# Designing a minibinder against bacterial alpha-ribazole phosphatase

Target sequence: MKLYFIRHTAVDVAQGVCYGWSDVGLKESFKDEANTVFEQIEAIKFDQVYTSPLSRCTKLANYCGYANAIVDGRLKELNFGDWEMQKWDDIQDPNLQNFYNDWLNIAATNGESFADLYKRFVEFINTLPTNIEKAAIFTHGGIINCGRVYAGVTTVANMFNHTPSYGSVTVLDIFPNLDLNKG

Starting binder, the first reference: MTEDEKVKAGLENVLSLIEGFAKGKTDKTFDELVMAIIATAAAVAPYSSKEDTETFNTALKLFKRMADPEKLEKSYLKAKKALEEQIGKL

A model of the two together, with the target as the first chain:
Amino acid sequence: MKLYFIRHTAVDVAQGVCYGWSDVGLKESFKDEANTVFEQIEAIKFDQVYTSPLSRCTKLANYCGYANAIVDGRLKELNFGDWEMQKWDDIQDPNLQNFYNDWLNIAATNGESFADLYKRFVEFINTLPTNIEKAAIFTHGGIINCGRVYAGVTTVANMFNHTPSYGSVTVLDIFPNLDLNKG
Amino acid sequence: MTEDEKVKAGLENVLSLIEGFAKGKTDKTFDELVMAIIATAAAVAPYSSKEDTETFNTALKLFKRMADPEKLEKSYLKAKKALEEQIGKL
Repeated sequence: MKLYFIRHTAVDVAQGVCYGWSDVGLKESFKDEANTVFEQIEAIKFDQVYTSPLSRCTKLANYCGYANAIVDGRLKELNFGDWEMQKWDDIQDPNLQNFYNDWLNIAATNGESFADLYKRFVEFINTLPTNIEKAAIFTHGGIINCGRVYAGVTTVANMFNHTPSYGSVTVLDIFPNLDLNKG
Repeated sequence: MTEDEKVKAGLENVLSLIEGFAKGKTDKTFDELVMAIIATAAAVAPYSSKEDTETFNTALKLFKRMADPEKLEKSYLKAKKALEEQIGKL
């Protein structure tokens, strides 16, 4: 099946502030960015549309005409837990260095590791109906990178060098149940 | 690539990410750059000397300070100097 991963538009968060699960607002450029997203997808007939429950994703889905998109909490960004809404430079948690050394396996304090994020992404993929040809997924940079790794178009080592931009549409060929053992 | 060439490429990638931010020539968010620096350092960690690892850690610490416009130029110049000096050893 072809999955169309749509990253939300630019957020209204102070530079240097860590966020993931926090429900942050959007910049005033939302309408212009959302029109650009709509132009990329308006001619595509999707069998299903999914969205992260976070408002930056649901607002974009609604704007594009998908007010009835299926909300799935597994499509949320990485949970940075206790670090959320703090400047990266102000975080004094001793666990921060452990996360830097092994972010794949070490979770943010009261949050998630990349392995936790990838696990819930794979669970989401494995619940998709097998008769879907095309689906839209309104989500976040971290989830899109999980999809890119799953599809074999990037590696864990390289994925952050080329995280898709705000308002991007990333098209991936995804095969549910074929990657259950490819972790 | 040799182990030193892998580490050198990693240090050069971090310098490029930090420089792009400092000059307003990046399409990446601050959080994406933090994660890109972390992921770059982790990818070359098996080949990194103690000095290489300390340079990556110093670069990340200085990058986090660059979120403050008042600290941006000073922190960038320090990070650039540290990265270029270590690159020059490889």

Every structure and every change in binding here comes from prediction, not measurement.

## Trial 1: L17→F

Does L17→F improve the binder's fit to the target? No, predicted binding worsens. In helix 1 of the binder, L17 only grazes the target's N161, while the larger phenylalanine rests against it. That added contact does not explain the loss, though an aromatic ring may be awkward to accommodate here. The starting design remains the reference.

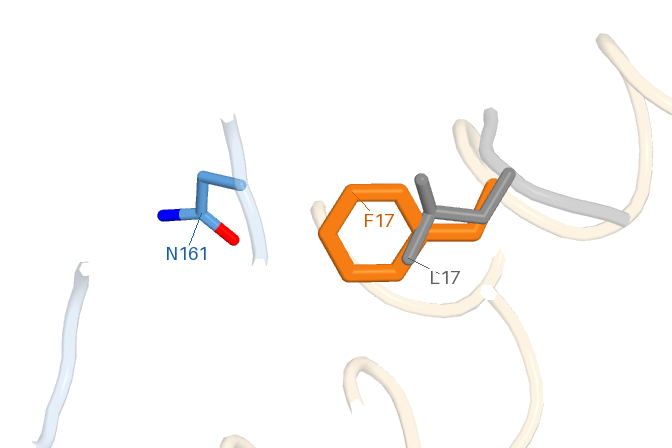
L17→F beside target N161, with the old side chain in gray, the new one in orange and the target in blue. Here and below, any dashes link polar atoms that lie close in one sampled model; some don't hold up in repeat predictions, and the text doesn't count them.

## Trial 2: A36→W

Does A36→W make the binder stickier? No, it is predicted to be far less sticky. A36, in helix 2, sets its methyl group against the target's F160. With tryptophan, the binder cannot be placed reliably on the target. The likely reason is that the space beside F160 is too tight for a double ring, and the alanine stays.

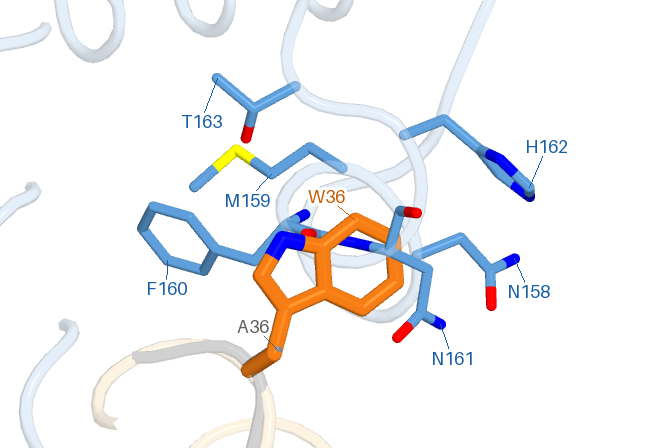
A36→W laid onto the reference pose, near target F160, N161 and H162.

## Trial 3: A39→S

What does A39→S do to binding? Predicted binding becomes much stronger. Alanine and serine at this helix 2 position both lie against the target's W103, so the contacts leave the gain unexplained. Serine adds a hydroxyl with little bulk, which may suit the edge of an indole ring, but no new hydrogen bond appears. This variant becomes the reference.

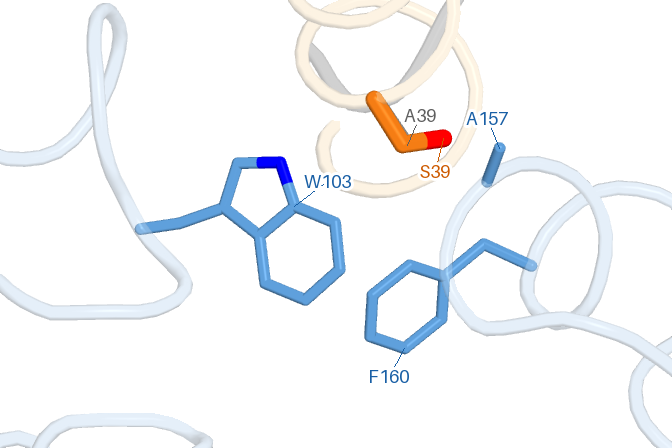
A39→S with target W103, A157 and F160.

## Trial 4: K64→M

Were the binder to carry K64→M, how would it fare? It is expected to do worse than the reference. K64, in helix 3, runs along the target's W88 and D89 and hydrogen-bonds to its Y100. Methionine touches all three but gives up that bond. A new hydrogen bond from the binder's A67 backbone to target Q15 apparently cannot make up for losing the charged tip, so lysine is retained.

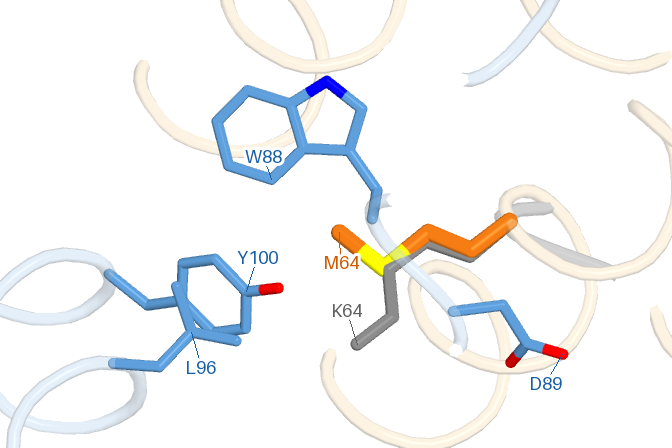
K64→M among target W88, D89, L96 and Y100.

## Trial 5: D31→L

Does binding go down after D31→L? Yes, the predicted drop is large. D31, early in helix 2, touches the target's W88 and hydrogen-bonds to it. Leucine makes nonpolar contact with target F80, W88 and F99 but cannot form the bond, and the binder shifts.

In the new pose, binder D27 gains contact with target S165, and V34 with target Y100, while K28 and T29 part from target N161 and Y166. The missing bond, the added bulk or both may be responsible. The mutation is dropped.

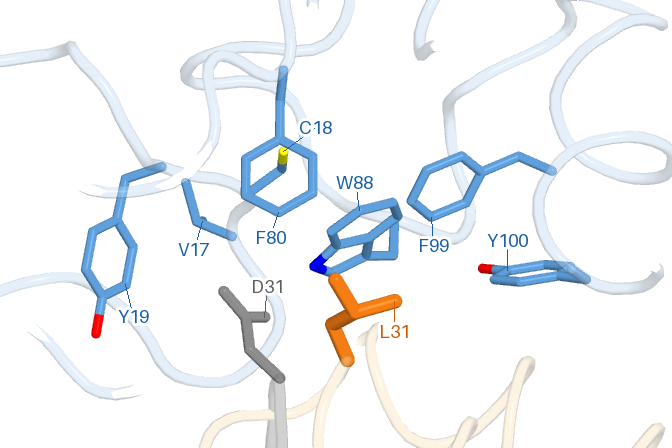
D31→L with target F80, W88, F99 and Y100.

## Trial 6: M35→S

Does M35→S make the two surfaces more complementary? No, modelled binding worsens sharply. From helix 2, M35 reaches the target's aromatic F99, W103 and F160, a setting well suited to a long, flexible, nonpolar chain. The serine variant has no dependable placement, probably because a short polar group leaves that space empty. Methionine is kept.

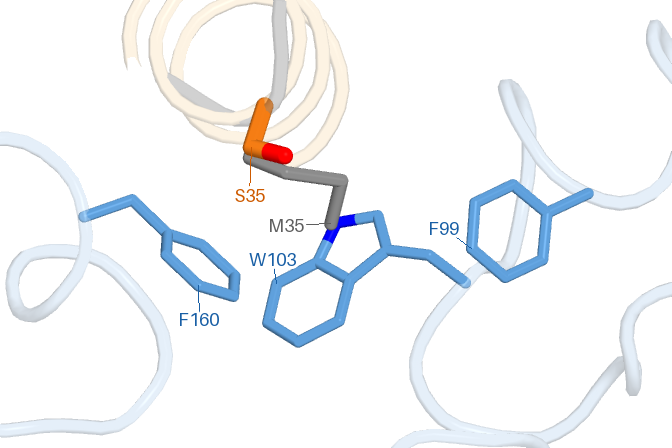
M35→S laid onto the reference pose, with target F99, W103 and F160.

## Trial 7: A42→L

Is the binder stickier with A42→L? No, it is computed to be much less sticky. A42 lies farther along helix 2 and only brushes the target's N101 and W103. With leucine, no convincing bound arrangement emerges. Light contact need not mean spare room: the larger side chain may crowd the target or the binder's own helices. The reference is unchanged.

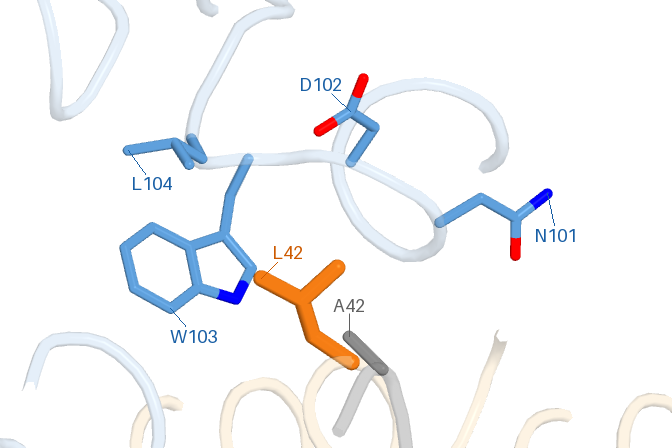
A42→L near target N101, D102, W103 and L104.

## Trial 8: A67→S

What consequence does A67→S have for binding? Essentially none is predicted. A67, in helix 3, sits against the target's Q15, whereas serine only skims target Q15, G16 and K87. Loosening this contact costs nothing evident, which suggests that it contributes little. The reference keeps its alanine.

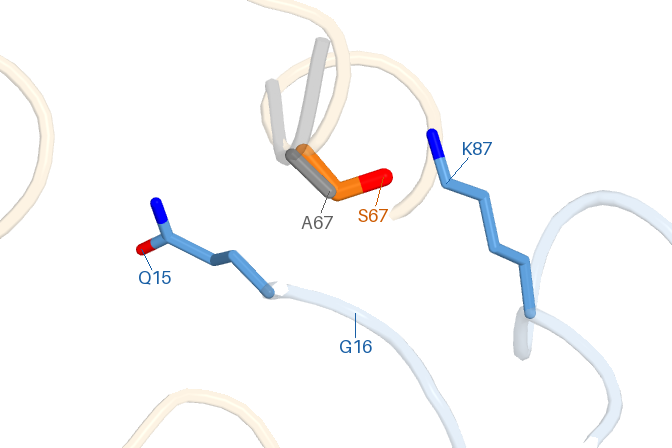
A67→S beside target Q15, G16 and K87.

## Trial 9: E32→D

How would a binder carrying E32→D compare with the reference? It is predicted to bind better. At this helix 2 position, both acids form a salt bridge with the target's R7 and lean on its T163. Elsewhere, binder K28 stops resting against target N161. No added contact accounts for the gain, but the shorter aspartate may hold the same charge pair with less flexibility to give up. E32→D joins A39→S in the reference.

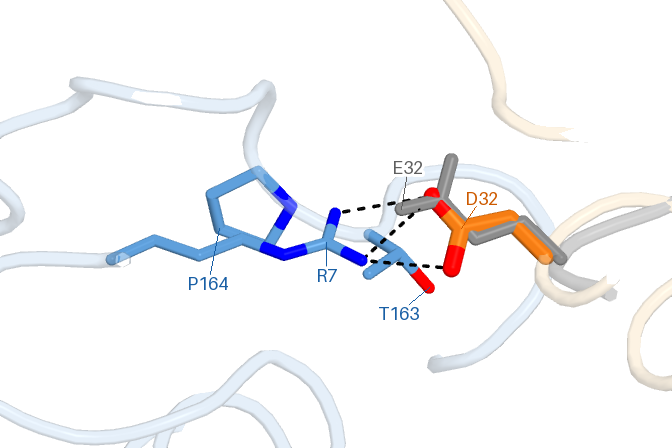
E32→D with target R7, T163 and P164.

## Trial 10: R65→Q

Does binding fall after R65→Q? No, it stays about level in the prediction. R65, in helix 3, has only marginal contact with the target's D89, and the same holds for glutamine. The positive charge therefore seems dispensable, even with an acid nearby. The mutation is not carried forward.

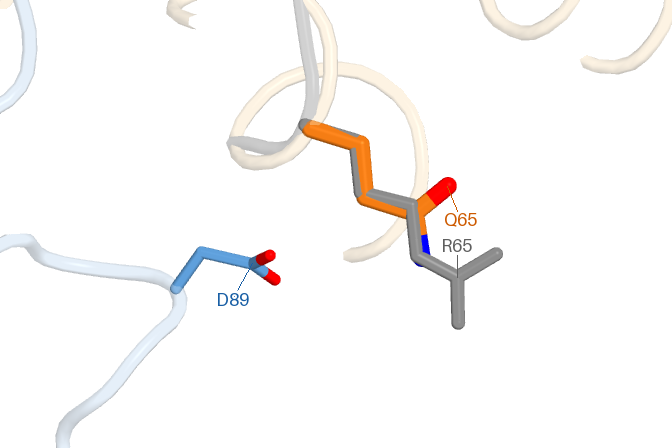
R65→Q beside target D89.

## Trial 11: L60→A

Does L60→A improve the fit at the interface? No, computed binding worsens. L60, in helix 3, presses against the target's Y100, whereas alanine makes no lasting contact with the target. Binder K64 also loses its hydrogen bond to Y100, and M35 its contact with target W103. The leucine, which stays, appears to help hold neighboring interactions in place.

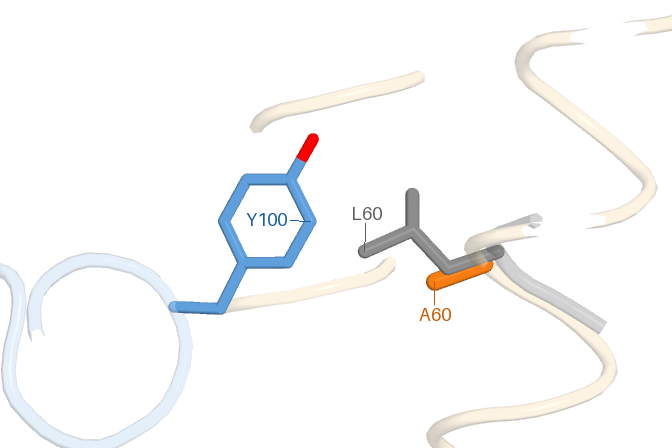
L60→A beside target Y100.

## Trial 12: I38→L

Does I38→L help the binder stick to the target? No, it is expected to stick less well. I38, in helix 2, nestles against the target's F99, Y100 and W103. Leucine keeps the last two but loses F99. Since the side chains are the same size and differ in where they branch, shape probably matters here as well as hydrophobicity. Isoleucine remains.

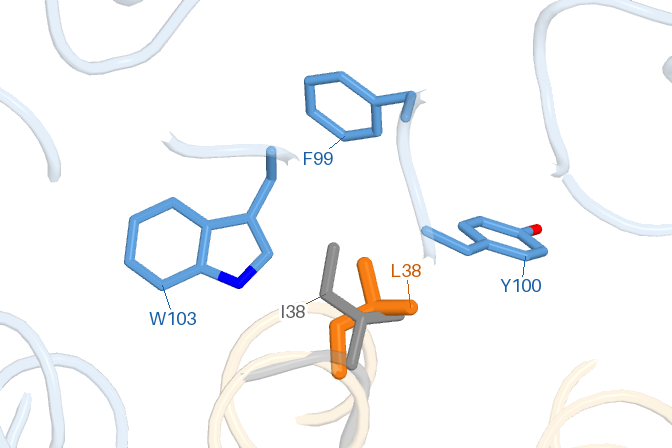
I38→L among target F99, Y100 and W103.

## Trial 13: K64→V

What effect does K64→V have on binding? Predicted binding becomes weaker. Valine preserves lysine's contacts with the target's W88 and D89 but offers no hydrogen bond to its Y100. Binder N13 also loses its bond to target N161, and A36 its contact with target F160. Long methionine and short valine both fall behind, which points to the value of lysine's amino group. K64 stays.

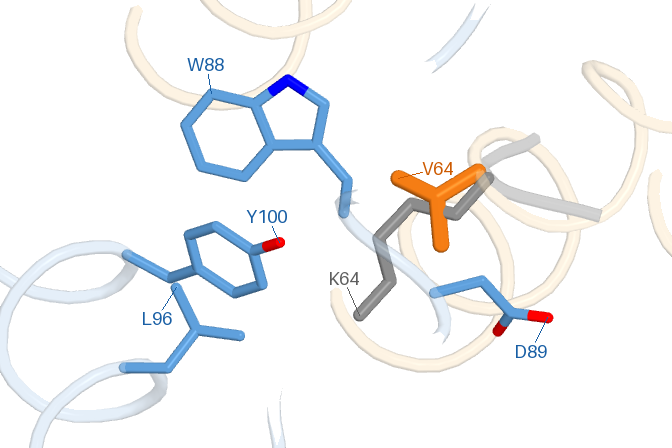
K64→V among target W88, D89, L96 and Y100.

## Trial 14: D31→T

If the binder carried D31→T, how would it fare? It is predicted to outperform the reference. Threonine keeps aspartate's hydrogen bond to the target's W88 and also fits against that ring and target F80. In the preceding binder loop, D27 gains contact with target S165.

Leucine at this position also reaches F80 but lacks the bond, so the site seems to favor a compact residue offering both a polar group and some nonpolar surface. D31→T enters the reference.

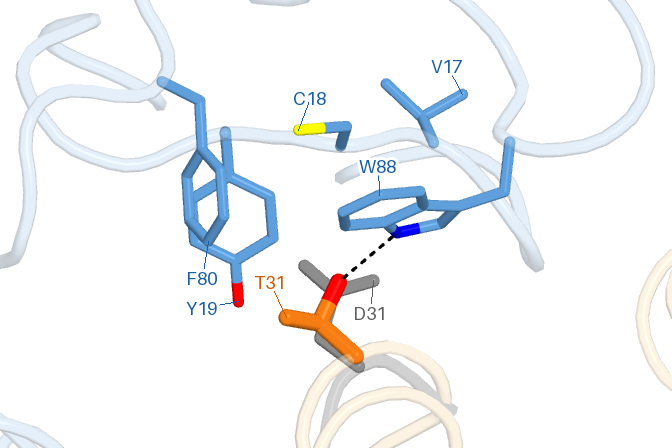
D31→T with target V17, C18, Y19, F80 and W88.

## Trial 15: D32→A

Does binding decline after D32→A? Yes, modelled binding declines steeply. Alanine still touches the target's T163, but the salt bridge to its R7 is gone. The bond from binder N13 to target N161 and the contact from D27 to target S165 disappear too. Both glutamate and aspartate pair with R7, so the negative charge is probably the essential feature. Aspartate is retained.

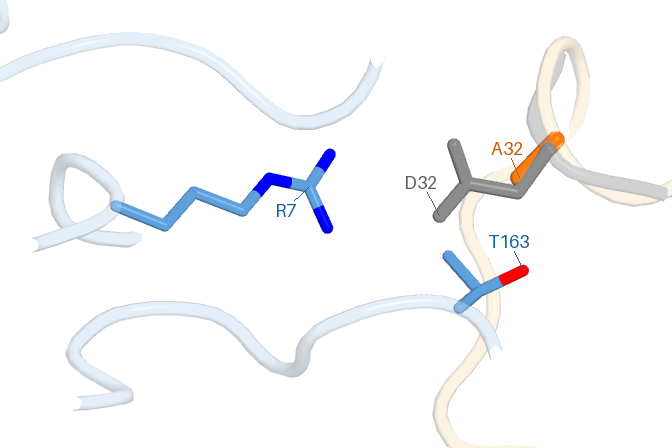
D32→A with target R7 and T163.

## Trial 16: R65→K

Does R65→K improve complementarity with the target? No, predicted binding is about the same. Lysine forms a salt bridge with the target's D89, which arginine scarcely reaches. A charge pair at the rim may gain little over contact with water, consistent with arginine, glutamine and lysine all faring alike. The reference keeps R65.

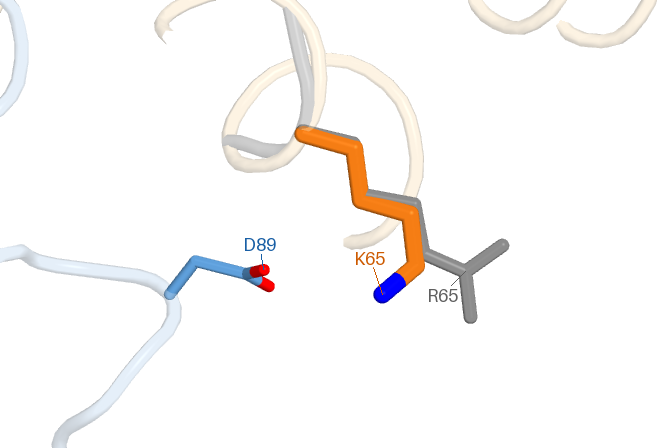
R65→K beside target D89.

## The resulting design and what the target wants

The best design carries D31→T/E32→D/A39→S, all in helix 2. It is predicted to bind far better than the starting binder, and its interface is modelled with confidence.

Final sequence: MTEDEKVKAGLENVLSLIEGFAKGKTDKTFTDLVMAIISTAAAVAPYSSKEDTETFNTALKLFKRMADPEKLEKSYLKAKKALEEQIGKL

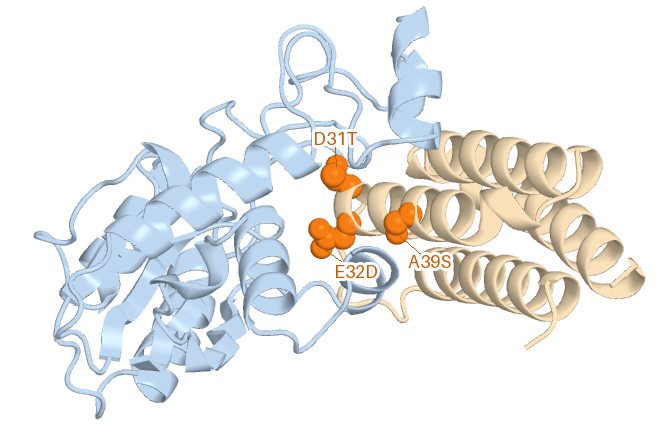
The whole final complex, with the target in pale blue, the binder in pale orange and the side chains of D31→T/E32→D/A39→S as orange spheres.

The predictions favor a binder whose helix 2 fits closely against the target's aromatic residues. That means a long nonpolar methionine at binder position 35 for target F99, W103 and F160, and isoleucine at 38 for target F99, Y100 and W103. Small residues suit positions 36, 39 and 42, with serine much preferred to alanine at 39.

They also favor a few specific polar links. Binder position 31 does best with threonine, which both bonds to and touches target W88, and position 32 with an acid facing target R7, preferably aspartate. From helix 3, leucine at 60 and lysine at 64 hold target Y100 through packing and a hydrogen bond, respectively.

The changes predicted to hurt are added bulk at binder positions 17, 36 or 42, a smaller side chain at 35 or 60, leucine at 38, and a nonpolar residue at 31, 32 or 64. Positions 65 and 67 tolerate the mutations tried but gain nothing from them.